User: A tyrosine on a helix, with the binder crowded around its ring, marks the site on this target, a transcriptional regulator from Methanosarcinales. The target's sequence is: MLSDLKIDKEVDLKGNICPYNFVLAKQALHELSKGDVLKLVVDDPLAVTEVPRGMEADGHKIMSVKQINKTDWEIVIQKKE
The starting binder is an antibody Fv, with a heavy chain (HC) and a light chain (LC), each numbered sequentially from its first residue: VH: QVQLVQSGAEVKKPGSSVKVSCKASGGNFSTDGIIWVRQAPGQGLEWMGRIIRLFDFINYAQKFQGRVTITADKSTTTAYMELSSLRSEDTAVYYCAREPRVDKAGSIADWGQGTLVTVSS VL: DIQMTQSPSTLSASVGDRVTITCRASQSSSKYRAWYQQKPGKAPKLLIYKASNLQSGVPSRFSGSGSGTEFTLTISSLQPDDFATYYCQQYDSYIITFGQGTKLEIK

Folding the sequences together gives this model.
């Protein structure tokens, strides 16, 4: 199912610490249309829990959270309607 | 090169409020944080809070929660810190500083010159 | 809040000495540790970031090391310009905490 998902924007957030990961992810979503899909790459372990929680609190859908190598994670978010 | 210029020294009475300004130039003002740190005479450094201009995202240190208000003005690239219900122990130099989000993340890069606030009757 | 304990509070030393200042944190999970130098009437100056990285323009006689709950600032050969107060700092889950400071005085 995720292999069929169209990513409307991809943002590399490696090197950022929280809360900056969440703030920059909000900015990226703000620039998208309702229902659009954002893919993030993060390397702060705190972001793996804090970004999804913050985005769900804002009403967005977390499509996946996936570790892609030893230090990095991918987070896929669909902007709320 | 980031430059932070703060408002001048103030003398205040107990129970009043003070609002210190911090005008930023250079750097990425919208995505880096502006933090506030104070230092009482002969004492150490205390972090008070942070604002990130993007979405006016704010965190306060627990000690100052309820007495401090941090704001920013996009049109003038100026951050403000207001401390209410002043007491004599609030006498300190108040610094604003830039908190970088990536390069040297977790540190405090550029500091304003400081603003002395004296609280006395 | 995270507690940061610096030792010693005051250090007397001579030009040419090797000096070490130690900071101990109540939590061990953060790698975001910094050291600052402050002279009277001036704002703090960043020396070390991310525990061991030297800030641009800072002399190589300064170094940072350590992990877990304990980290150190070392000055390998003390110079006259190094007499100042030094602060450690930790960044953890967006909270900034400073040590109480170490005053480095000429002996």
């Amino acid at each position: 199912m995720l292999s069929d998902l169209k990513i409307d924007k991809e943002v590399d957030l490696k090197g950022n610490i929280c809360p900056y990961n969440f703030v920059l992810a909000k900015q990226a979503l703000h620039e998208l249309s309702k229902g659009d899909v954002l893919k993030l790459v993060v390397d702060d372990p705190l972001a793996v829990t804090e970004v999804p929680r913050g985005m769900e609190a804002d009403g967005h859908k977390i499509m996946s959270v996936k570790q892609i190598n030893k230090t990095d994670w991918e987070i896929v978010i669909q902007k709320k309607e | 090169q980031v430059q932070l210029v703060q408002s001048g020294a103030e003398v205040k009475k107990p129970g009043s409020s003070v609002k210190v300004s911090c005008k930023a130039s250079g750097g990425n003002f919208s995505t880096d944080g502006i933090i506030w740190v104070r230092q009482a005479p002969g004492q150490g450094l205390e972090w008070m809070g942070r604002i990130i201009r993007l979405f006016d995202f704010i965190n306060y240190a627990q000690k100052f929660q309820g007495r401090v208000t941090i704001t920013a003005d996009k049109s003038t690239t100026t951050a403000y810190m207001e401390l209410s219900s002043l007491r004599s122990e609030d006498t300190a130099v108040y610094y604003c500083a830039r908190e970088p989000r990536v390069d040297k993340a977790g540190s405090i890069a550029d500091w304003g010159q400081g603003t002395l606030v004296t609280v006395s009757s | 809040d995270i507690q940061m304990t610096q030792s010693p509070s005051t250090l007397s030393a001579s030009v040419g000495d090797r000096v070490t200042i130690t900071c101990r944190a109540s939590q061990s999970s953060s790698k975001y540790r910094a050291w600052y130098q402050q002279k009277p009437g001036k704002a703090p100056k960043l020396l070390i970031y991310k525990a061991s990285n030297l800030q641009s323009g800072v002399p190589s006689r300064f170094s940072g090391s350590g992990s877990g709950t304990e980290f150190t600032l070392t000055i390998s050969s003390l110079q006259p310009d190094d007499f100042a107060t030094y602060y450690c700092q930790q960044y953890d889950s967006y909270i900034i905490t400073f040590g109480q400071g170490t005053k480095l005085e000429i002996k």
What holds the two together, and how firmly is that known?

Advisor: Every structure and every ranking here is computed, not measured, so nothing below shows that any design really binds. In the model, the target's Tyr20 meets HC Gly33, Ile52, Glu99 and Arg101. Beside it, HC Leu54, Phe55 and Phe57 cover a mostly greasy helix face around the target's Val23, while LC Tyr32, Tyr91 and Tyr94 sit over Ile17, Cys18 and Pro19.

User: Trial 1 pairs G33A in the first HC loop with Y94K in the third LC loop. What happens?

Advisor: The pair is a poorer predicted binder, so the start remains the best design so far. Gly33's backbone hydrogen-bonds to the target's Tyr20, and LC Tyr94 packs on Pro19. The variant isn't placed confidently, so its new contacts can't be read. Lysine may suit Pro19 less well than an aromatic ring does, but the trial can't divide the blame.

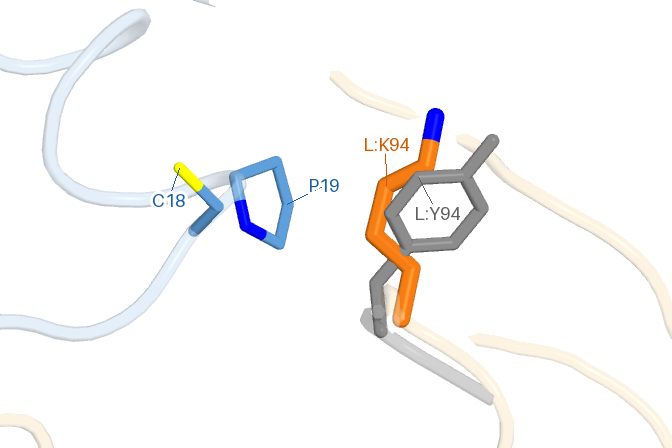
LC Y94K near the target's Cys18 and Pro19, with the old side chain gray, the new one orange and the target's residues blue, laid onto the earlier pose. Dashes in these pictures mark polar contacts in a single prediction; a bond that most other predictions lack is treated as absent in the text.

User: Trial 2 is a single substitution in the second HC loop, F57M. Does the ring matter there?

Advisor: Predicted binding is about unchanged, and F57M isn't carried forward. Phe57 packs on the target's Pro19, Phe22 and Val23, and Met57 touches the same three, while HC Ile52 gains contact with Pro19. Methionine is also large and nonpolar, which probably explains the tie.

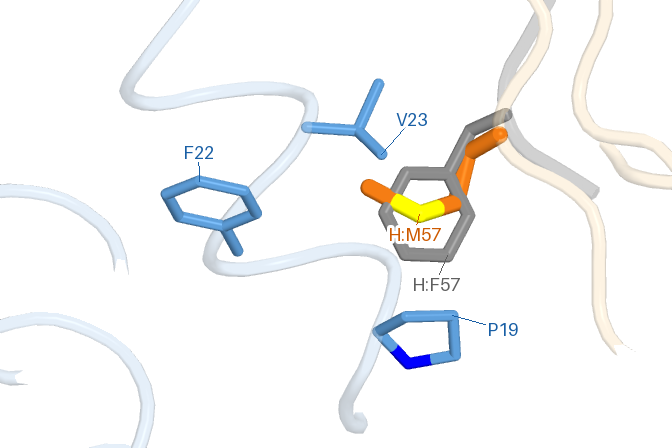
HC F57M beside the target's Pro19, Phe22 and Val23.

User: Trial 3 shrinks a neighbor in that loop: HC F55S. How does it fare?

Advisor: It is also predicted to bind about as well as the best design so far, which stays in place. Phe55 lies against the target's Lys26, Gln27 and His30; Ser55 only grazes Val23. Losing so much contact at so little cost suggests that the phenylalanine contributes little here.

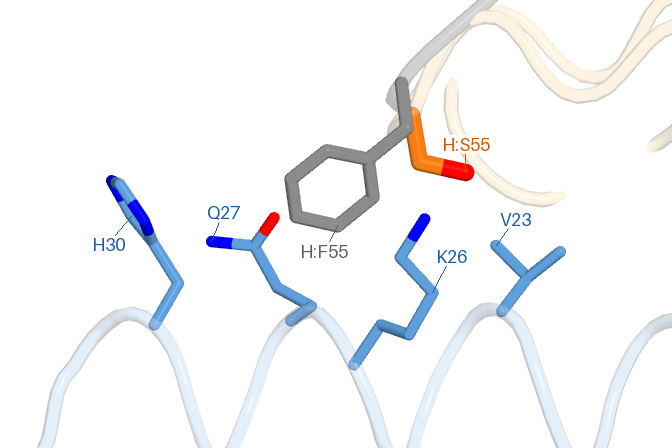
HC F55S near the target's Val23, Lys26, Gln27 and His30.

User: Trial 4 combines V102I in the third HC loop with LC Y91L. Better or worse?

Advisor: This pair is predicted to diminish binding, and it is set aside. Val102 packs on the target's Asn16. LC Tyr91 packs on Ile17, and its side chain hydrogen-bonds to the backbone of Cys18. Leucine can't make that hydrogen bond, a likely part of the loss, though V102I could contribute too. The variant's own pose is uncertain.

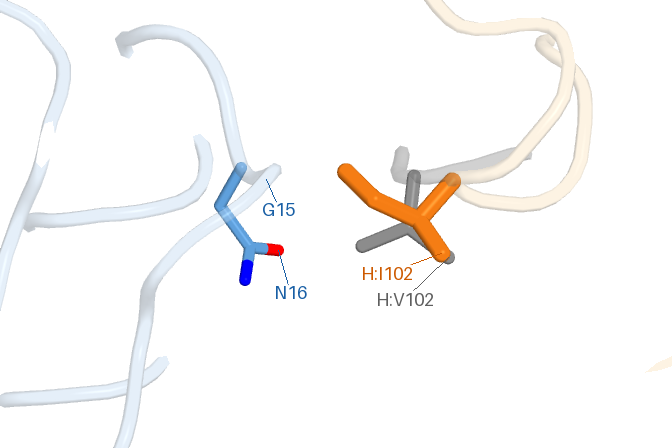
HC V102I near the target's Gly15 and Asn16, laid onto the earlier pose.

User: Trial 5 puts a polar side chain in the second HC loop, with L54N alone. What is the result?

Advisor: A large predicted loss, so Leu54 stays. It packs on the target's Val23 and Gln27, and no dependable contacts can be read for Asn54. As this is the only substitution, the loss belongs to it; a polar amide is probably a poor match for greasy Val23.

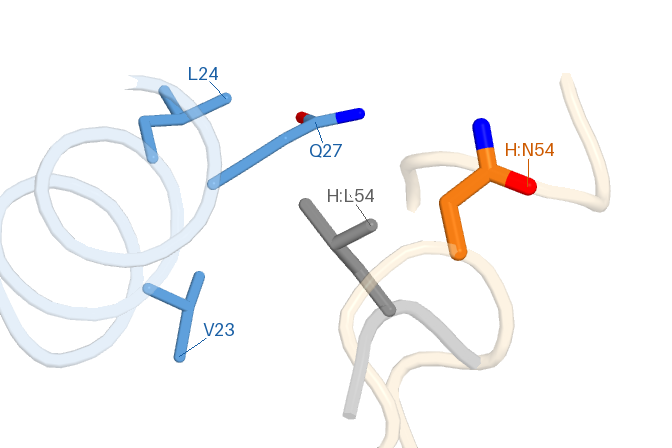
HC L54N near the target's Val23, Leu24 and Gln27.

User: Trial 6 joins HC G33D with LC Y91N. Does the site accept them?

Advisor: Affinity is expected to fall sharply, and neither is kept. Gly33 offers the backbone hydrogen bond to the target's Tyr20, and LC Tyr91 covers Ile17 and bonds to Cys18's backbone. The model gives no reliable view of the replacements. Asparagine lacks tyrosine's ring, but this trial alone can't say which change costs more.

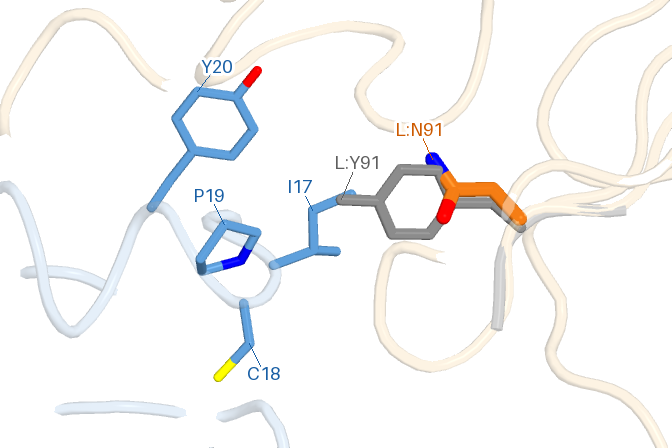
LC Y91N near the target's Ile17, Cys18, Pro19 and Tyr20, laid onto the earlier pose.

User: Trial 7 shortens an acid and enlarges a ring: HC E99D with LC Y91W. How does that rank?

Advisor: It is a poorer predicted binder, and the best design so far is unchanged. Glu99 both hydrogen-bonds to and packs on the target's Tyr20. Aspartate keeps the charge but is shorter, so it may not reach as well; tryptophan keeps an aromatic surface but is bulkier than Tyr91. With the new pose unclear, the two effects can't be separated.

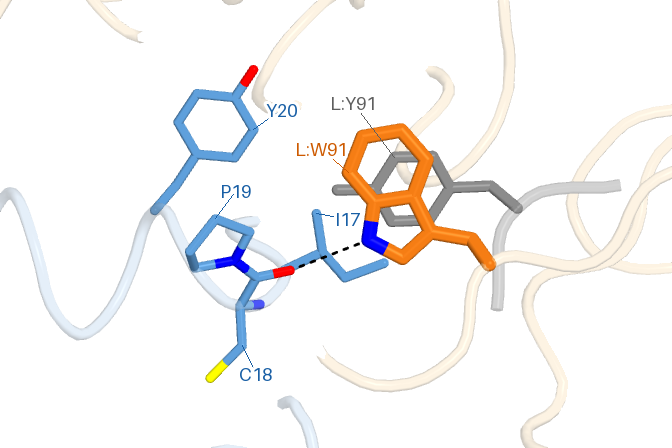
LC Y91W near the target's Ile17, Cys18, Pro19 and Tyr20.

User: Trial 8 tests LC Y91N by itself. Is it harmful without G33D?

Advisor: Yes, it is predicted to diminish binding, though less severely than the pair in trial 6. Tyr91 therefore stays, and G33D probably added harm of its own. Asparagine is polar but has no ring to cover the target's Ile17, a plausible reason for the loss, although its modelled position is unsure.

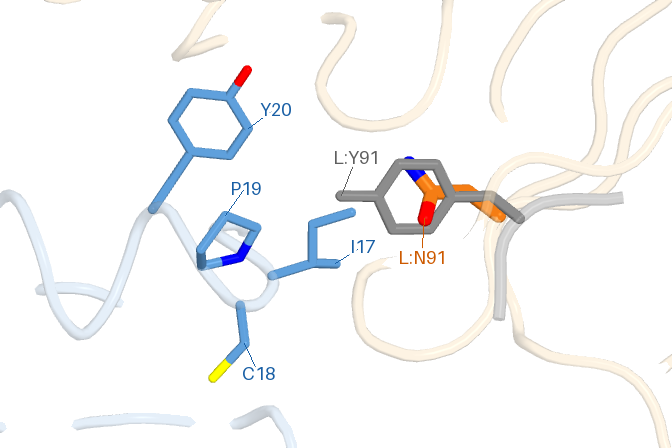
LC Y91N, as a single substitution, near the target's Ile17, Cys18, Pro19 and Tyr20.

User: Trial 9 moves to the edge of the contact, with HC D32Y and LC S93T. Do such marginal positions matter?

Advisor: Together they bring a large predicted loss and are dropped. Asp32 makes only slight contact with the target's Tyr20, and Ser93 only slight contact with Leu46. Those contacts don't explain so big a drop. Added bulk at either position could disturb the fit, but the variant's placement is too uncertain to tell.

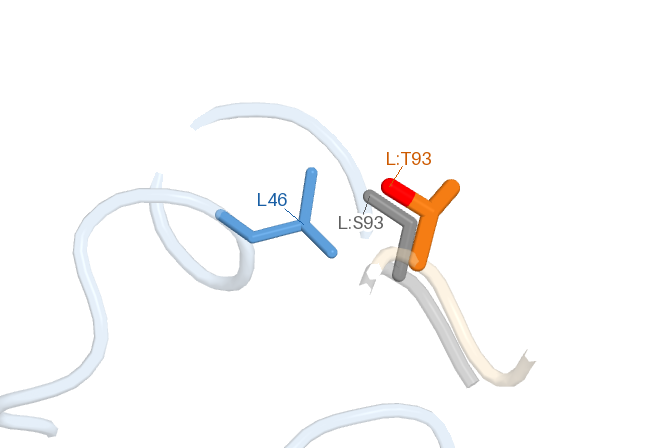
LC S93T near the target's Leu46, laid onto the earlier pose.

User: Trial 10 changes two HC loops, with L54Y and V102L. What does the prediction say?

Advisor: Predicted binding drops far below the best design so far, which stands. Leu54 packs on the target's Val23 and Gln27, and Val102 on Asn16; neither replacement has a trustworthy pose. Tyrosine may be too large for Leu54's place, but V102L shares the blame.

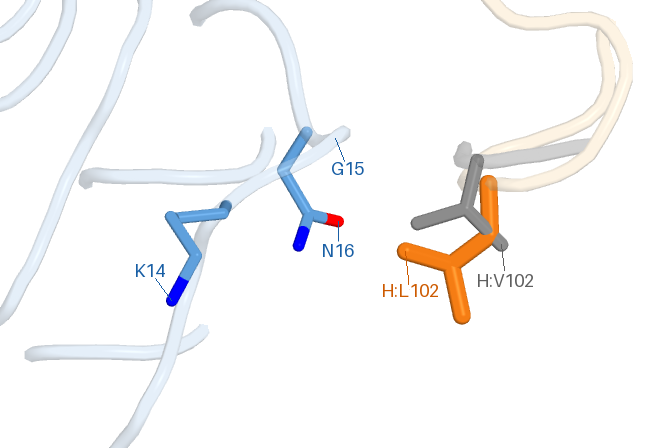
HC V102L near the target's Lys14, Gly15 and Asn16.

User: Trial 11 returns to the LC position over Pro19, with Y94H alone. Does histidine do any better than tyrosine?

Advisor: It does: Y94H is a better predicted binder and becomes the best design so far. Tyr94 packs only on the target's Pro19. His94 packs on Cys18, Pro19 and Glu50, and hydrogen-bonds to Glu50. A polar ring that can carry positive charge plausibly suits that acid. HC Arg101 also gains a backbone hydrogen bond with Ile17.

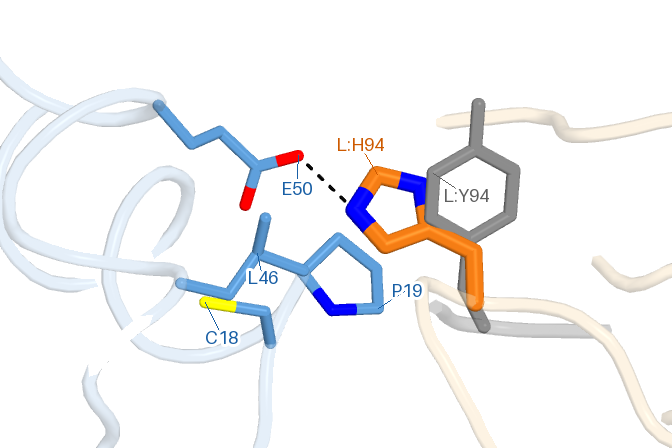
LC Y94H near the target's Cys18, Pro19, Leu46 and Glu50.

User: Trial 12 starts from that histidine design and adds HC F55E and G106S. Does an acid work at 55?

Advisor: The pair is expected to reduce affinity, so it isn't adopted. Glu55 packs on the target's Val23, Lys26 and Gln27 and hydrogen-bonds to His30, while residue 106 makes slight contact with Ile17 before and after. LC His94 stops packing on Glu50, which may be part of the cost. The new bond at His30 evidently doesn't make up for it.

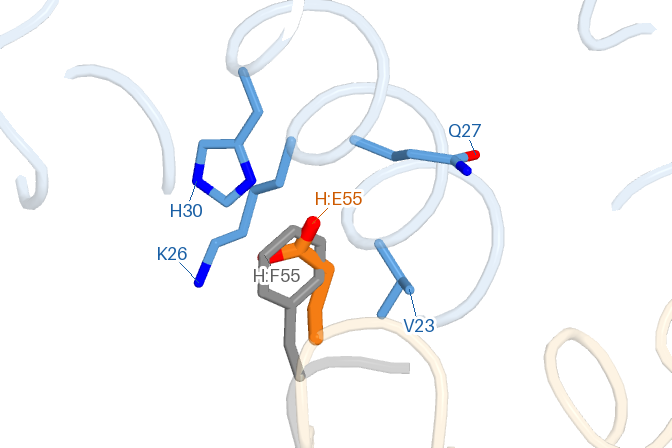
HC F55E near the target's Val23, Lys26, Gln27 and His30.

User: Trial 13 makes two sites greasier, with HC N59L and LC Y91V. Is that useful?

Advisor: No, it is a large predicted loss, and both are rejected. Asn59 has only marginal contact with the target's Pro19, whereas LC Tyr91 packs on Ile17 and bonds to Cys18's backbone. Valine can't form that side-chain hydrogen bond, a probable factor. The share due to N59L is unknown, and the modelled pose is unreliable.

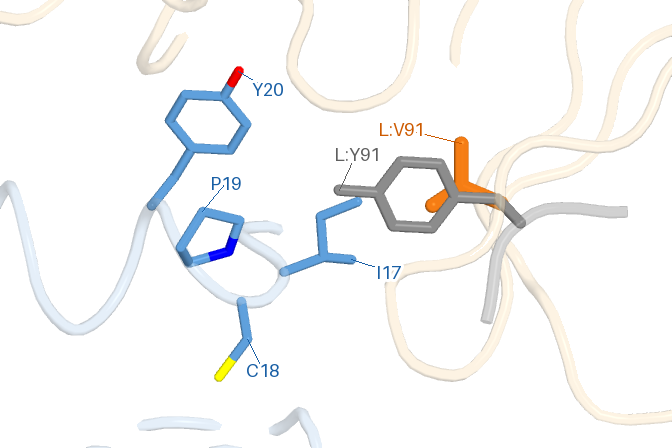
LC Y91V near the target's Ile17, Cys18, Pro19 and Tyr20.

User: Trial 14 trims HC F57V and replaces the new histidine with LC H94Q. Does the design tolerate it?

Advisor: Poorly: predicted binding falls a long way, and His94 and Phe57 both stay. Phe57 packs on the target's Pro19, Phe22 and Val23; valine is smaller and probably covers less. Glutamine is polar but has no ring and no positive charge to offer Glu50. Either could drive the loss, and the new contacts aren't resolved.

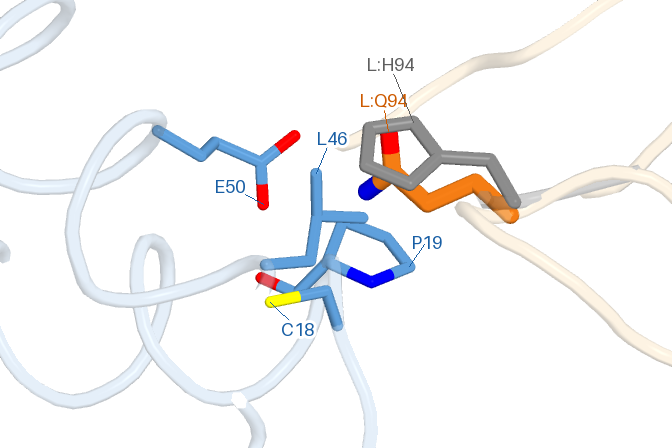
LC H94Q near the target's Cys18, Pro19, Leu46 and Glu50, laid onto the earlier pose.

User: Trial 15 combines HC F55L and R101S. Arg101 has several contacts, so what does removing it do?

Advisor: The pair is predicted to boost binding and becomes the best design so far. Arg101's hydrogen bonds with the target's Asn16 and Ile17 go, as does its packing on Leu24; Ser101 keeps only Tyr20. Leu55 turns to Phe22 and Val23, where a nonpolar side chain fits well. HC Thr31 gains Val23, and Ile52 and Leu54 shift their contacts. The gain can't be assigned to one substitution.

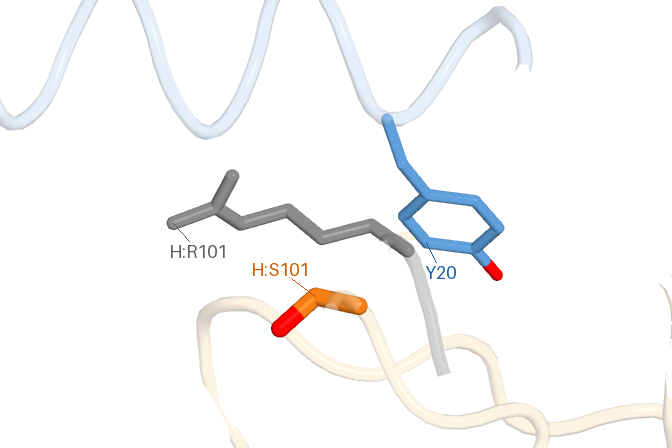
HC R101S near the target's Tyr20, with the old binder laid onto the new pose.

User: Trial 16 continues from there with HC S101A and V102K. Does a lysine belong in that loop?

Advisor: It appears to: the pair is a further predicted gain and is carried forward. Yet the contacts hardly change. Residue 101 still packs on the target's Tyr20, and residue 102 still packs on Leu24, as Val102 did in the previous design. Lysine's long carbon chain can cover a leucine, but nothing in the contacts explains the improvement or divides the credit.

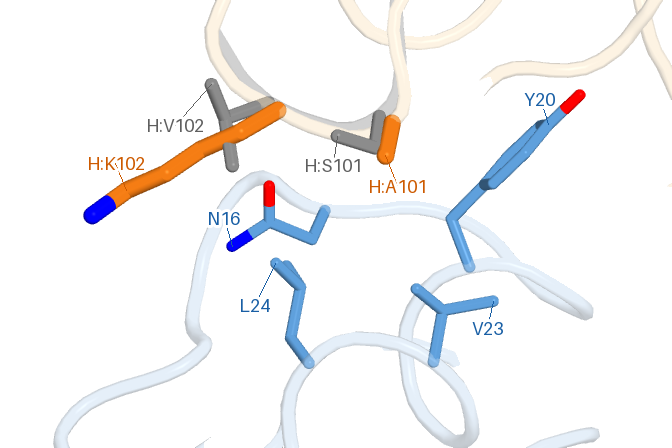
HC S101A and V102K near the target's Asn16, Tyr20, Val23 and Leu24.

User: Trial 17 tries a charged side chain at a familiar LC position, Y91R. What follows?

Advisor: A predicted loss, so Tyr91 remains. Surprisingly, Arg91 still packs on the target's Ile17 and still hydrogen-bonds to Cys18's backbone, while LC Tyr32 gains Gly15 and His94 gains Pro19. The contacts don't account for the result; the loss of an aromatic ring is one possible reason.

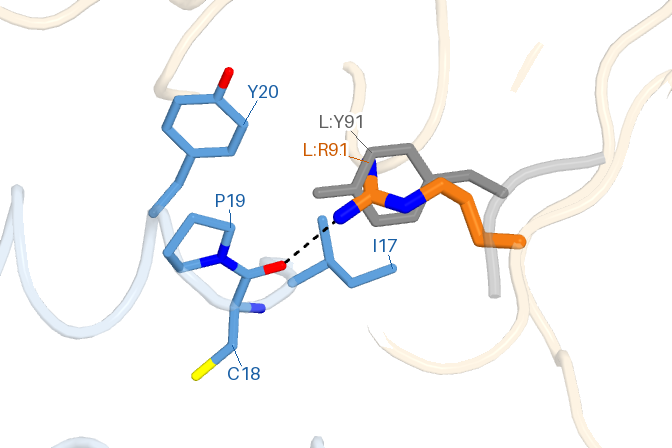
LC Y91R near the target's Ile17, Cys18, Pro19 and Tyr20.

User: Trial 18 pairs HC L54D with LC Y32L. How does it compare?

Advisor: It is a poorer predicted binder and is not kept. Leu54 packs on the target's Val23 and Lys26, but Asp54 barely meets Lys26. LC Tyr32 packs on Ile17, and Leu32 has no lasting contact. HC Ala105 also loses Asn16, though LC Lys50 gains Gly15. An acid beside greasy Val23 is a likely problem, but both substitutions may contribute.

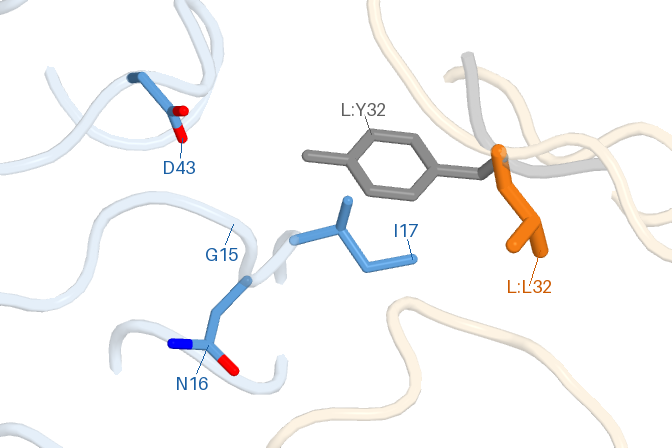
LC Y32L near the target's Gly15, Asn16, Ile17 and Asp43.

User: Which design stands at the end, and what distinguishes it?

Advisor: The design from trial 16 is the overall best, predicted to bind far better than the start. It carries HC F55L, R101A and V102K, plus LC Y94H. Its sequence is: VH: QVQLVQSGAEVKKPGSSVKVSCKASGGNFSTDGIIWVRQAPGQGLEWMGRIIRLLDFINYAQKFQGRVTITADKSTTTAYMELSSLRSEDTAVYYCAREPAKDKAGSIADWGQGTLVTVSS VL: DIQMTQSPSTLSASVGDRVTITCRASQSSSKYRAWYQQKPGKAPKLLIYKASNLQSGVPSRFSGSGSGTEFTLTISSLQPDDFATYYCQQYDSHIITFGQGTKLEIK

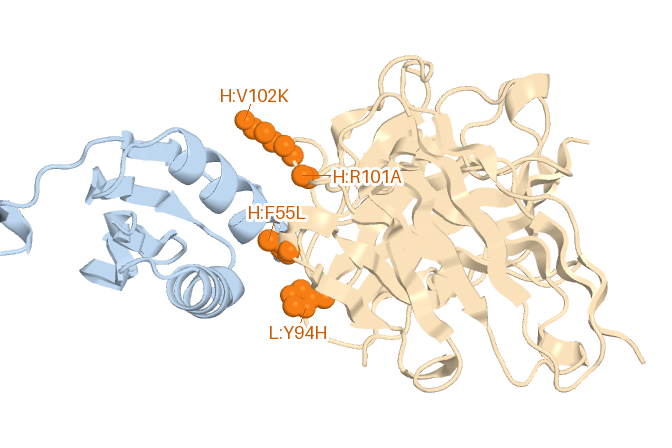
The whole modelled complex, with the target pale blue, the binder pale orange and the side chains that differ from the start shown as orange spheres.

User: So what does this target want from a binder?

Advisor: The predictions favor a nonpolar HC patch over the helix. Leucine is the safest choice at 54: asparagine alone costs a lot, and tyrosine and aspartate fail in pairs. Position 57 wants a large nonpolar side chain, phenylalanine or methionine; valine is doubtful. Position 55 is more forgiving, with serine neutral and leucine part of a gain, but glutamate part of a loss.

Around the target's Tyr20, they favor keeping HC Gly33 and Glu99, though the evidence at 99 comes only from a pair. A small residue at 101 and lysine at 102 belong to improved designs, without separate proof for either.

On the LC, tyrosine at 91 is the clearest requirement: asparagine and arginine each hurt alone, and no other replacement appears in a better design. Histidine at 94 earns its gain alone, probably by answering the target's Glu50. Tyr32 is best kept, with less certainty. In the final model, LC Lys31 also forms a salt bridge with the target's Asp43, and Lys50 hydrogen-bonds to Gly15's backbone, though neither was varied.

What to avoid is polar or acidic side chains facing Val23, loss of the ring at LC 91, and casual changes at the rim, where one pair proved costly in the predictions for reasons the contacts don't show.